Sequence changes in an antibody Fv against a Streptomyces transglycosylase SLT domain

The binder covers a patch of the target built from helices and the loops between them. The helices supply Ser40, Lys41, Glu43, Ser44, Trp59, Tyr63, Ser66 and Arg67; the loops supply Thr24, Ser26 to Gly29, Leu37, Pro38, Trp49 and Arg50. It is a mixed surface, with basic side chains, one acidic residue, aromatic rings and a stretch of small residues. The target is a transglycosylase SLT domain-containing protein from Streptomyces, perhaps one domain of a longer chain.

Target: MSSAQYSCLSNVVYRESSWDPFATNSSSGAYGLFQALPGSKMESAGSDWRTNPLTQMRWGISYMNSRYGSPCDAWYFWQKNGWY

The binder is an antibody Fv.

Starting design: VH: EVQLQESGPSLVKPSQTLSLTCSVTGDSITSGYWSWIRKFPGNKLEYMGYILPEGNANYHPSLKSRISITRDTSKNQYYLQLNSVTTEDTATYYCASEGLDVWGAGTTVTVSS VL: DIVLTQSPATLSVTPGDSVSLSCRASQSVLKYLHWYQQKSHESPRLLIKYASTRVSGIPSRFSGSGSGTDFTLSINSVETEDFGMYFCQQNDDLPLTFGGGTKLEIK

Numbering runs sequentially along each chain and does not follow an antibody scheme. Structures and outcomes alike were computed, the effect of each change being inferred from how a structure prediction model judged the interface; nothing was measured.

In the starting model, VH lay over the small-residue loop and Arg50, where VH Glu98 formed a salt bridge. VL covered the helices. Each mutant below was compared with the incumbent, the best design up to that point.

1. The first mutant combined VL p.Asn91Ser and VL p.Asp92Glu, both in CDR-L3. Under this variant, interaction with the target was predicted to be essentially unaffected, and the incumbent stayed. Residue 91 made only glancing contact before and after. Asp92 had formed salt bridges with target Lys41 and Arg67, plus a backbone hydrogen bond to Lys41. Glu92 kept all of these and added a hydrogen bond and packing to Tyr63, while VL Ser28 lost its backbone hydrogen bond to Arg67. The retained negative charge probably explains the tolerance.

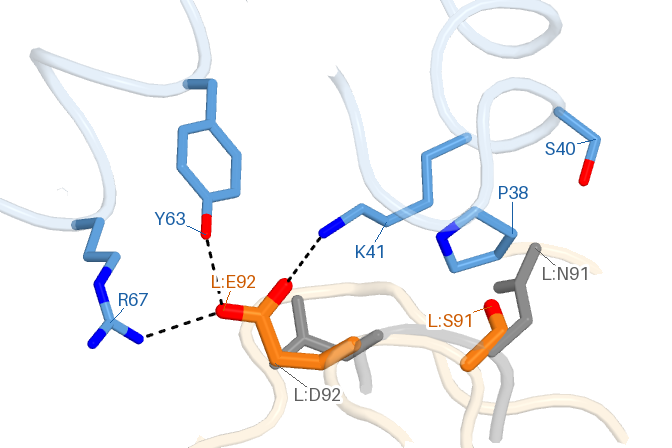
VL p.Asp92Glu and p.Asn91Ser near target Pro38, Ser40, Lys41, Tyr63 and Arg67, with the old side chains gray, the new ones orange and the target's residues blue. Only one of the repeated predictions is pictured each time, with dashes for its possible hydrogen bonds; the text counts only contacts that most of the models share.

2. The next mutant carried VL p.Tyr50Glu, in CDR-L2. The interaction between the target and this variant was predicted to suffer, and the change was dropped. Tyr50 had packed on target Glu43 and Ser44, and its side chain had hydrogen-bonded to Glu43 and to the backbone of Ser44. Glu50 kept only the packing on Ser44, and the neighbouring VL Lys49 lost its salt bridge with Glu43. An acid placed close to the acidic Glu43 was likely repelled.

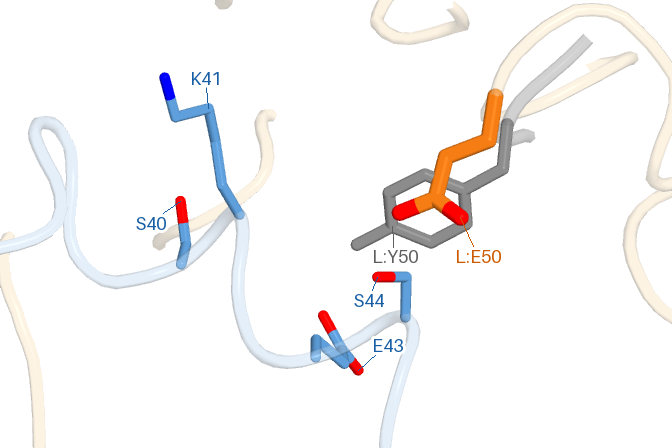
VL p.Tyr50Glu near target Ser40, Lys41, Glu43 and Ser44.

3. VH p.Asn58Val, in CDR-H2, was paired with VL p.Asn91Ala, in CDR-L3. My read on the pair: probably a gain in affinity, by the model's prediction, and both changes were carried forward. Asn58 had only grazed target Ser27 and Ser28, whereas Val58 packed on Ser28. Residue 91 remained peripheral. Elsewhere, the VL Tyr50 side chain gained a hydrogen bond to the backbone of Ser40. An apolar side chain may suit the spot beside Ser28 better than an amide, but the pair was not separated.

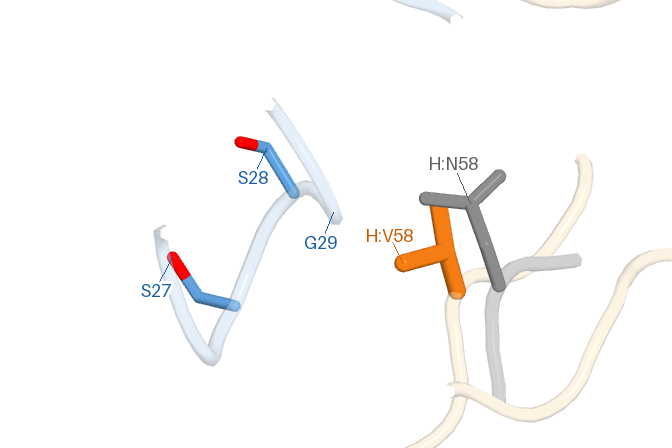
VH p.Asn58Val near target Ser27, Ser28 and Gly29.

4. VL p.Tyr50Phe removed a single hydroxyl from CDR-L2. With it, the binder was predicted to hold the target more firmly, and Phe50 entered the incumbent. Tyr50 had hydrogen-bonded through its side chain to Glu43 and to the backbone of Ser40. Phe50 lost both bonds yet still packed on Glu43 and Ser44. Those hydrogen bonds were apparently worth little in the model, perhaps because they only repaid the cost of burying a polar group.

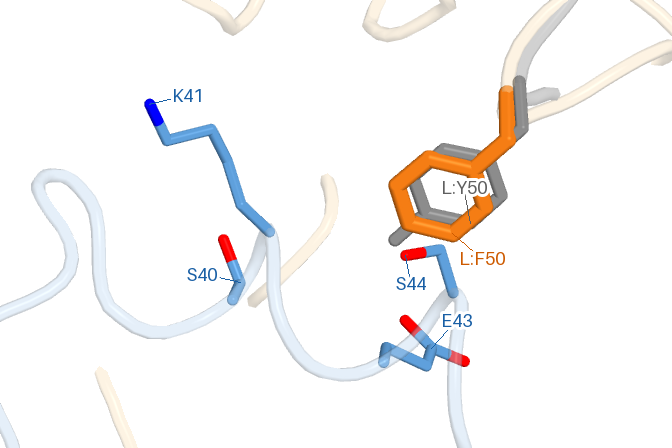
VL p.Tyr50Phe near target Ser40, Lys41, Glu43 and Ser44.

5. VH p.Tyr50Phe, in CDR-H2, came together with VL p.Asp92Gly, in CDR-L3. With these changes, the affinity of the binder for the target was predicted to fall sharply, and neither was kept. In the incumbent, the VH Tyr50 side chain hydrogen-bonded to the backbone of Ser28, and VL Asp92 bridged Lys41 and Arg67. The mutant gave no reliable model of the complex, so its own contacts cannot be read. Glycine has no charge to offer the two basic residues, a plausible cause, but the VH change may have contributed.

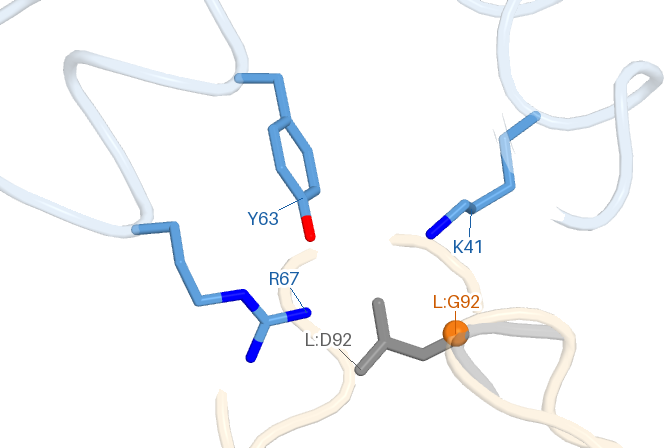
VL p.Asp92Gly laid onto the earlier design's pose, near target Lys41, Tyr63 and Arg67.

6. Three changes came together: VH p.Gly32Lys and VH p.Tyr33Asp in CDR-H1, and VL p.Lys31Ile in CDR-L1. Under this variant, interaction with the target was predicted to be favoured, and all three were carried forward. The Tyr33 side chain had hydrogen-bonded to the backbone of Gly29; Asp33 gave that up and sat at the edge of Arg50. Lys32 also only brushed Arg50, and Ile31, like the lysine before it, just reached Ser44. These contacts do not explain the gain. Asp33's negative charge near Arg50 may have helped, but no single change can be credited.

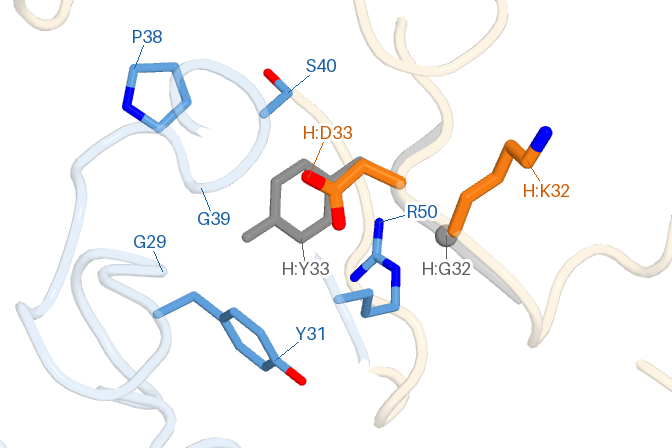
VH p.Tyr33Asp and p.Gly32Lys near target Gly29, Tyr31, Pro38, Gly39, Ser40 and Arg50.

7. VL p.Asp92Leu tested CDR-L3 position 92 alone. The interaction between the target and this variant was predicted to suffer badly, and the incumbent stayed. Leu92 kept the backbone hydrogen bond to Lys41 but lost the salt bridges to Lys41 and Arg67. VL Ser28 also lost its backbone hydrogen bond to Arg67. A new salt bridge between VH Asp33 and Arg50 did not make up the difference. The likely reason is that leucine leaves two basic target residues without their acidic partner.

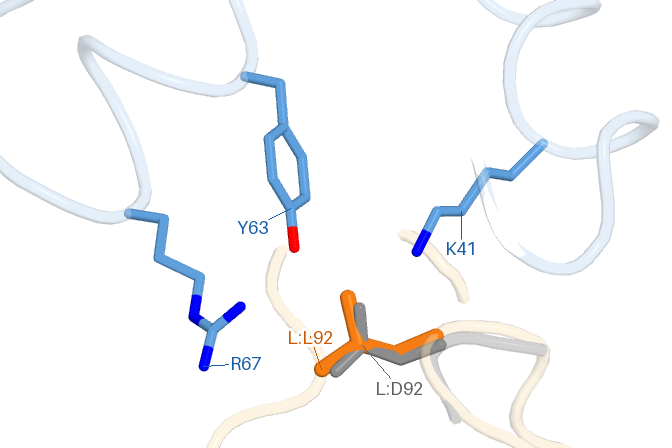
VL p.Asp92Leu near target Lys41, Tyr63 and Arg67.

8. VH p.Val58Ile lengthened an apolar side chain in CDR-H2. My read on this change: probably no real difference, as predicted, so Val58 stayed. Valine had packed on target Ser28, and isoleucine packed on both Ser28 and Gly29. The two side chains are similar in character, and the extra reach seems to have added little.

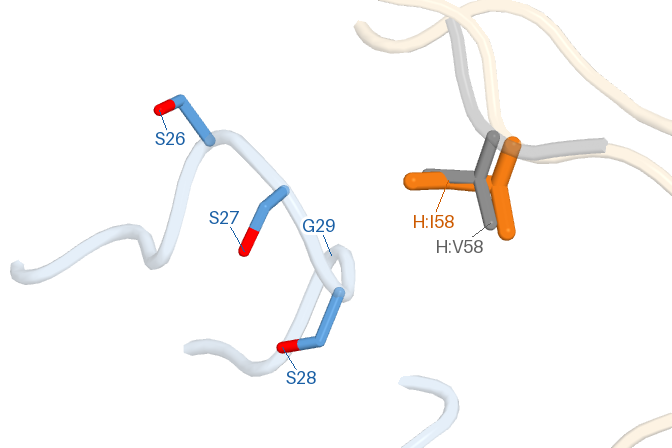
VH p.Val58Ile near target Ser26, Ser27, Ser28 and Gly29.

9. VL p.Phe50Ala cut back the CDR-L2 side chain. With it, the binder was predicted to hold the target less firmly, and Phe50 was retained. The phenylalanine ring had packed on Glu43 and Ser44, while Ala50 made no lasting contact with the target. Alanine is probably just too small to cover this part of the helix.

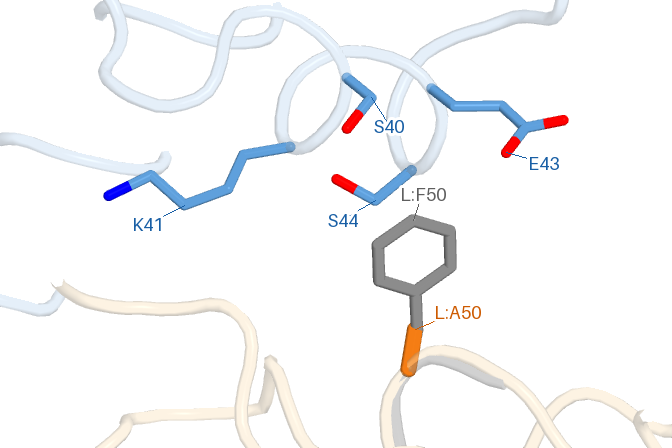
VL p.Phe50Ala near target Ser40, Lys41, Glu43 and Ser44.

10. VL p.Ser28Thr and p.Tyr32His, in CDR-L1, were combined with VL p.Leu94Ile, in CDR-L3. With these changes, the affinity of the binder for the target was predicted to fall, and none was kept. Thr28 lost the backbone hydrogen bond to Arg67. Tyr32 had packed on Lys41, Trp59 and Tyr63 and hydrogen-bonded to Trp59; His32 kept that bond and the Lys41 packing only. Ile94 still packed on Leu37. VL Phe50 gained packing on Lys41, while VH Val58 lost its packing on Ser28. The smaller, more polar histidine ring may have cost aromatic contact, though the three changes were not separated.

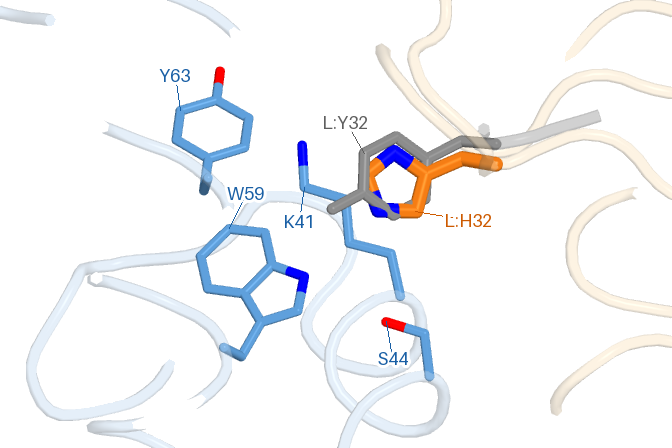
VL p.Tyr32His near target Lys41, Ser44, Trp59 and Tyr63.

11. VH p.Lys32Asp, in CDR-H1, was paired with VL p.Tyr32Trp, in CDR-L1. Under this variant, interaction with the target was predicted to be strongly disfavoured, and the incumbent stayed. Lys32 had only skirted Arg50, whereas Tyr32 was in close contact with Lys41, Trp59 and Tyr63. No trustworthy arrangement of the mutant complex emerged, so the loss cannot be traced to particular contacts. Tryptophan's extra bulk is one possible cause, but the VH change cannot be excluded.

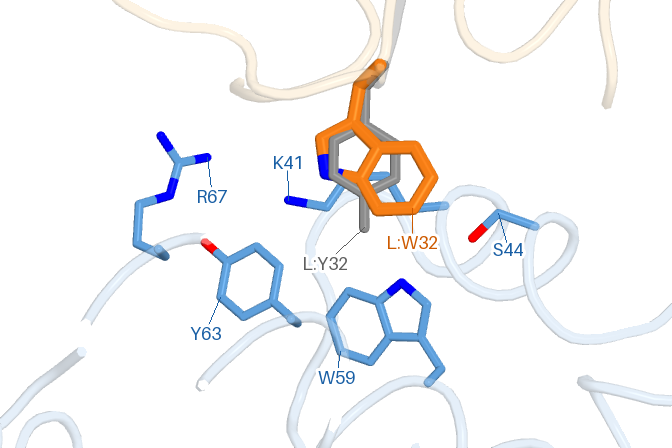
VL p.Tyr32Trp laid onto the earlier design's pose, near target Lys41, Ser44, Trp59, Tyr63 and Arg67.

12. VL p.Tyr32Gln, in CDR-L1, was combined with VL p.Asp92Glu, in CDR-L3. The interaction between the target and this variant was predicted to suffer, and both changes were dropped. The Gln32 side chain hydrogen-bonded to Ser44 and to the backbone of Lys41 and packed on Lys41, but contact with Trp59 and Tyr63 was gone. Glu92 reproduced the contacts of Asp92. VL Leu94 gained packing on Pro38, and VH Val58 lost Ser28. Loss of the aromatic ring beside Trp59 and Tyr63 is the likelier cause, though not an isolated one.

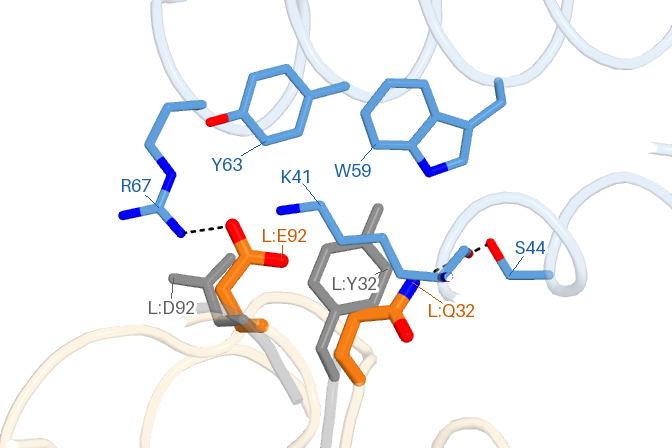
VL p.Asp92Glu and p.Tyr32Gln near target Lys41, Ser44, Trp59, Tyr63 and Arg67.

13. VH p.Asn56Gln, in CDR-H2, came with VL p.Leu30Gln, in CDR-L1. My read on the pair: probably a large loss in affinity, as predicted, and neither was kept. Gln56 improved on a glancing contact, packing on Ser26 and hydrogen-bonding through its side chain to that residue's backbone. Leu30 had packed on Tyr63, Ser66 and Arg67; Gln30 kept Tyr63 and Arg67 and hydrogen-bonded to Ser66. VH Val58 lost its packing on Ser28, and VL Ser28 its backbone bond to Arg67. A polar amide may be a poor substitute for leucine here, but the pair leaves that open.

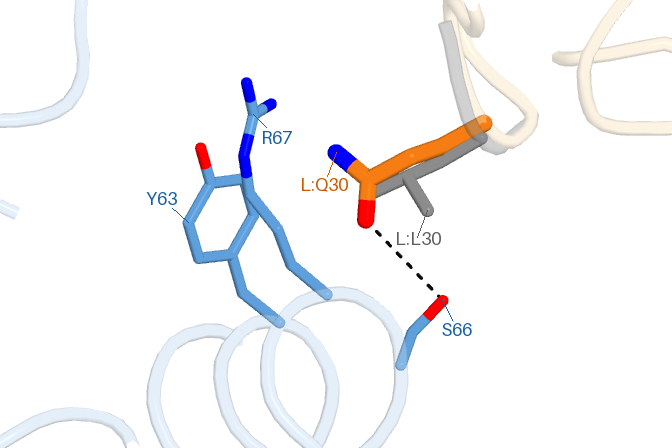
VL p.Leu30Gln near target Tyr63, Ser66 and Arg67.

14. VH p.Asn56Tyr, in CDR-H2, was joined by VL p.Leu30Val, in CDR-L1, and VL p.Lys49Val, in the framework. With these changes, the binder was predicted to hold the target far less firmly, and the incumbent stayed. Tyr56 packed on Thr24 and Ser26, and VH Pro53 gained packing on Arg50. Against that, Val30 reached only Arg67, and Val49 lost the salt bridge to Glu43. VH Ser31 lost its backbone hydrogen bond to Arg50, VH Val58 its packing on Ser28, and VL Ser28 its backbone bond to Arg67. The shorter Val30 and uncharged Val49 both plausibly contributed, in unknown shares.

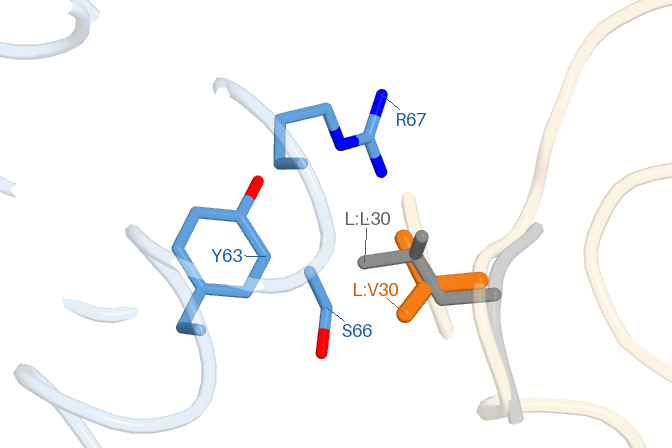
VL p.Leu30Val near target Tyr63, Ser66 and Arg67.

15. VH p.Leu52Lys, in CDR-H2, was paired with VL p.Tyr32Leu, in CDR-L1. With these changes, the affinity of the binder for the target was predicted to drop steeply, and neither was kept. Leu52 had packed on Gly29, and Tyr32 had made its usual contacts with Lys41, Trp59 and Tyr63. The mutant complex could not be modelled with confidence, so no replacement contacts can be described. Leucine lacks the ring and hydroxyl of Tyr32, and lysine puts a charge where an apolar side chain had packed; either could be responsible.

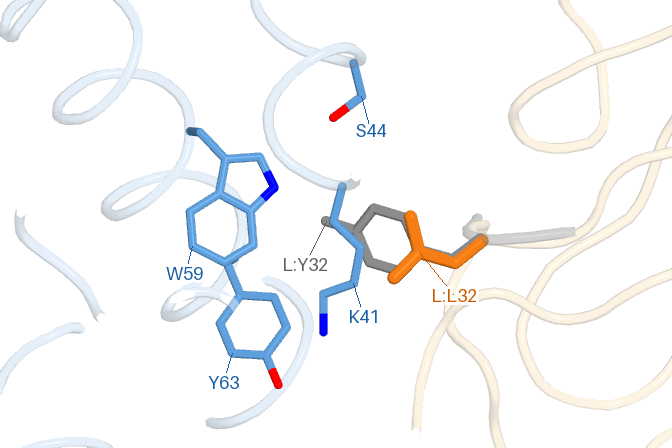
VL p.Tyr32Leu laid onto the earlier design's pose, near target Lys41, Ser44, Trp59 and Tyr63.

The best design was therefore the mutant from paragraph 6. It carried VH p.Gly32Lys, p.Tyr33Asp and p.Asn58Val, with VL p.Lys31Ile, p.Tyr50Phe and p.Asn91Ala, and was predicted to bind far better than the starting design.

Final design: VH: EVQLQESGPSLVKPSQTLSLTCSVTGDSITSKDWSWIRKFPGNKLEYMGYILPEGNAVYHPSLKSRISITRDTSKNQYYLQLNSVTTEDTATYYCASEGLDVWGAGTTVTVSS VL: DIVLTQSPATLSVTPGDSVSLSCRASQSVLIYLHWYQQKSHESPRLLIKFASTRVSGIPSRFSGSGSGTDFTLSINSVETEDFGMYFCQQADDLPLTFGGGTKLEIK

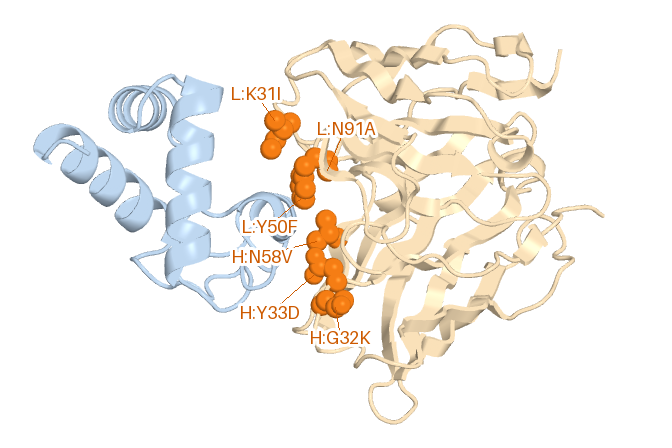
The whole final complex, with the target pale blue, the binder pale orange and the side chains that differ from the start shown as orange spheres.

What this target wants, as far as the predictions go, is clearest on the VL side. Position 92 should be acidic, to pair with Lys41 and Arg67: leucine alone was very costly, and glutamate appeared tolerable. Position 50 favors an aromatic, apolar side chain against Glu43 and Ser44, with phenylalanine ahead of tyrosine; glutamate and alanine were both worse.

Other preferences are less certain because changes came together. Tyrosine looks best at VL 32, beside Lys41, Trp59 and Tyr63, since every mutant replacing it with histidine, tryptophan, glutamine or leucine lost ground, always with a companion change. Leucine at VL 30 and lysine at VL 49, the latter facing Glu43, are also sensible to keep.

On VH, a small branched apolar residue at 58 suits Ser28, with valine and isoleucine about equal. Leu52 is best left alone, and Tyr50 should be altered only with caution. The hydrogen bond from Tyr33 seems dispensable, at least alongside the changes that accompanied its loss. VH Glu98, which pairs with Arg50, was never varied, so its importance is presumed. Above all, the predictions advise against removing the acid at VL 92 or placing one at VL 50, and against counting a new hydrogen bond as a gain in itself.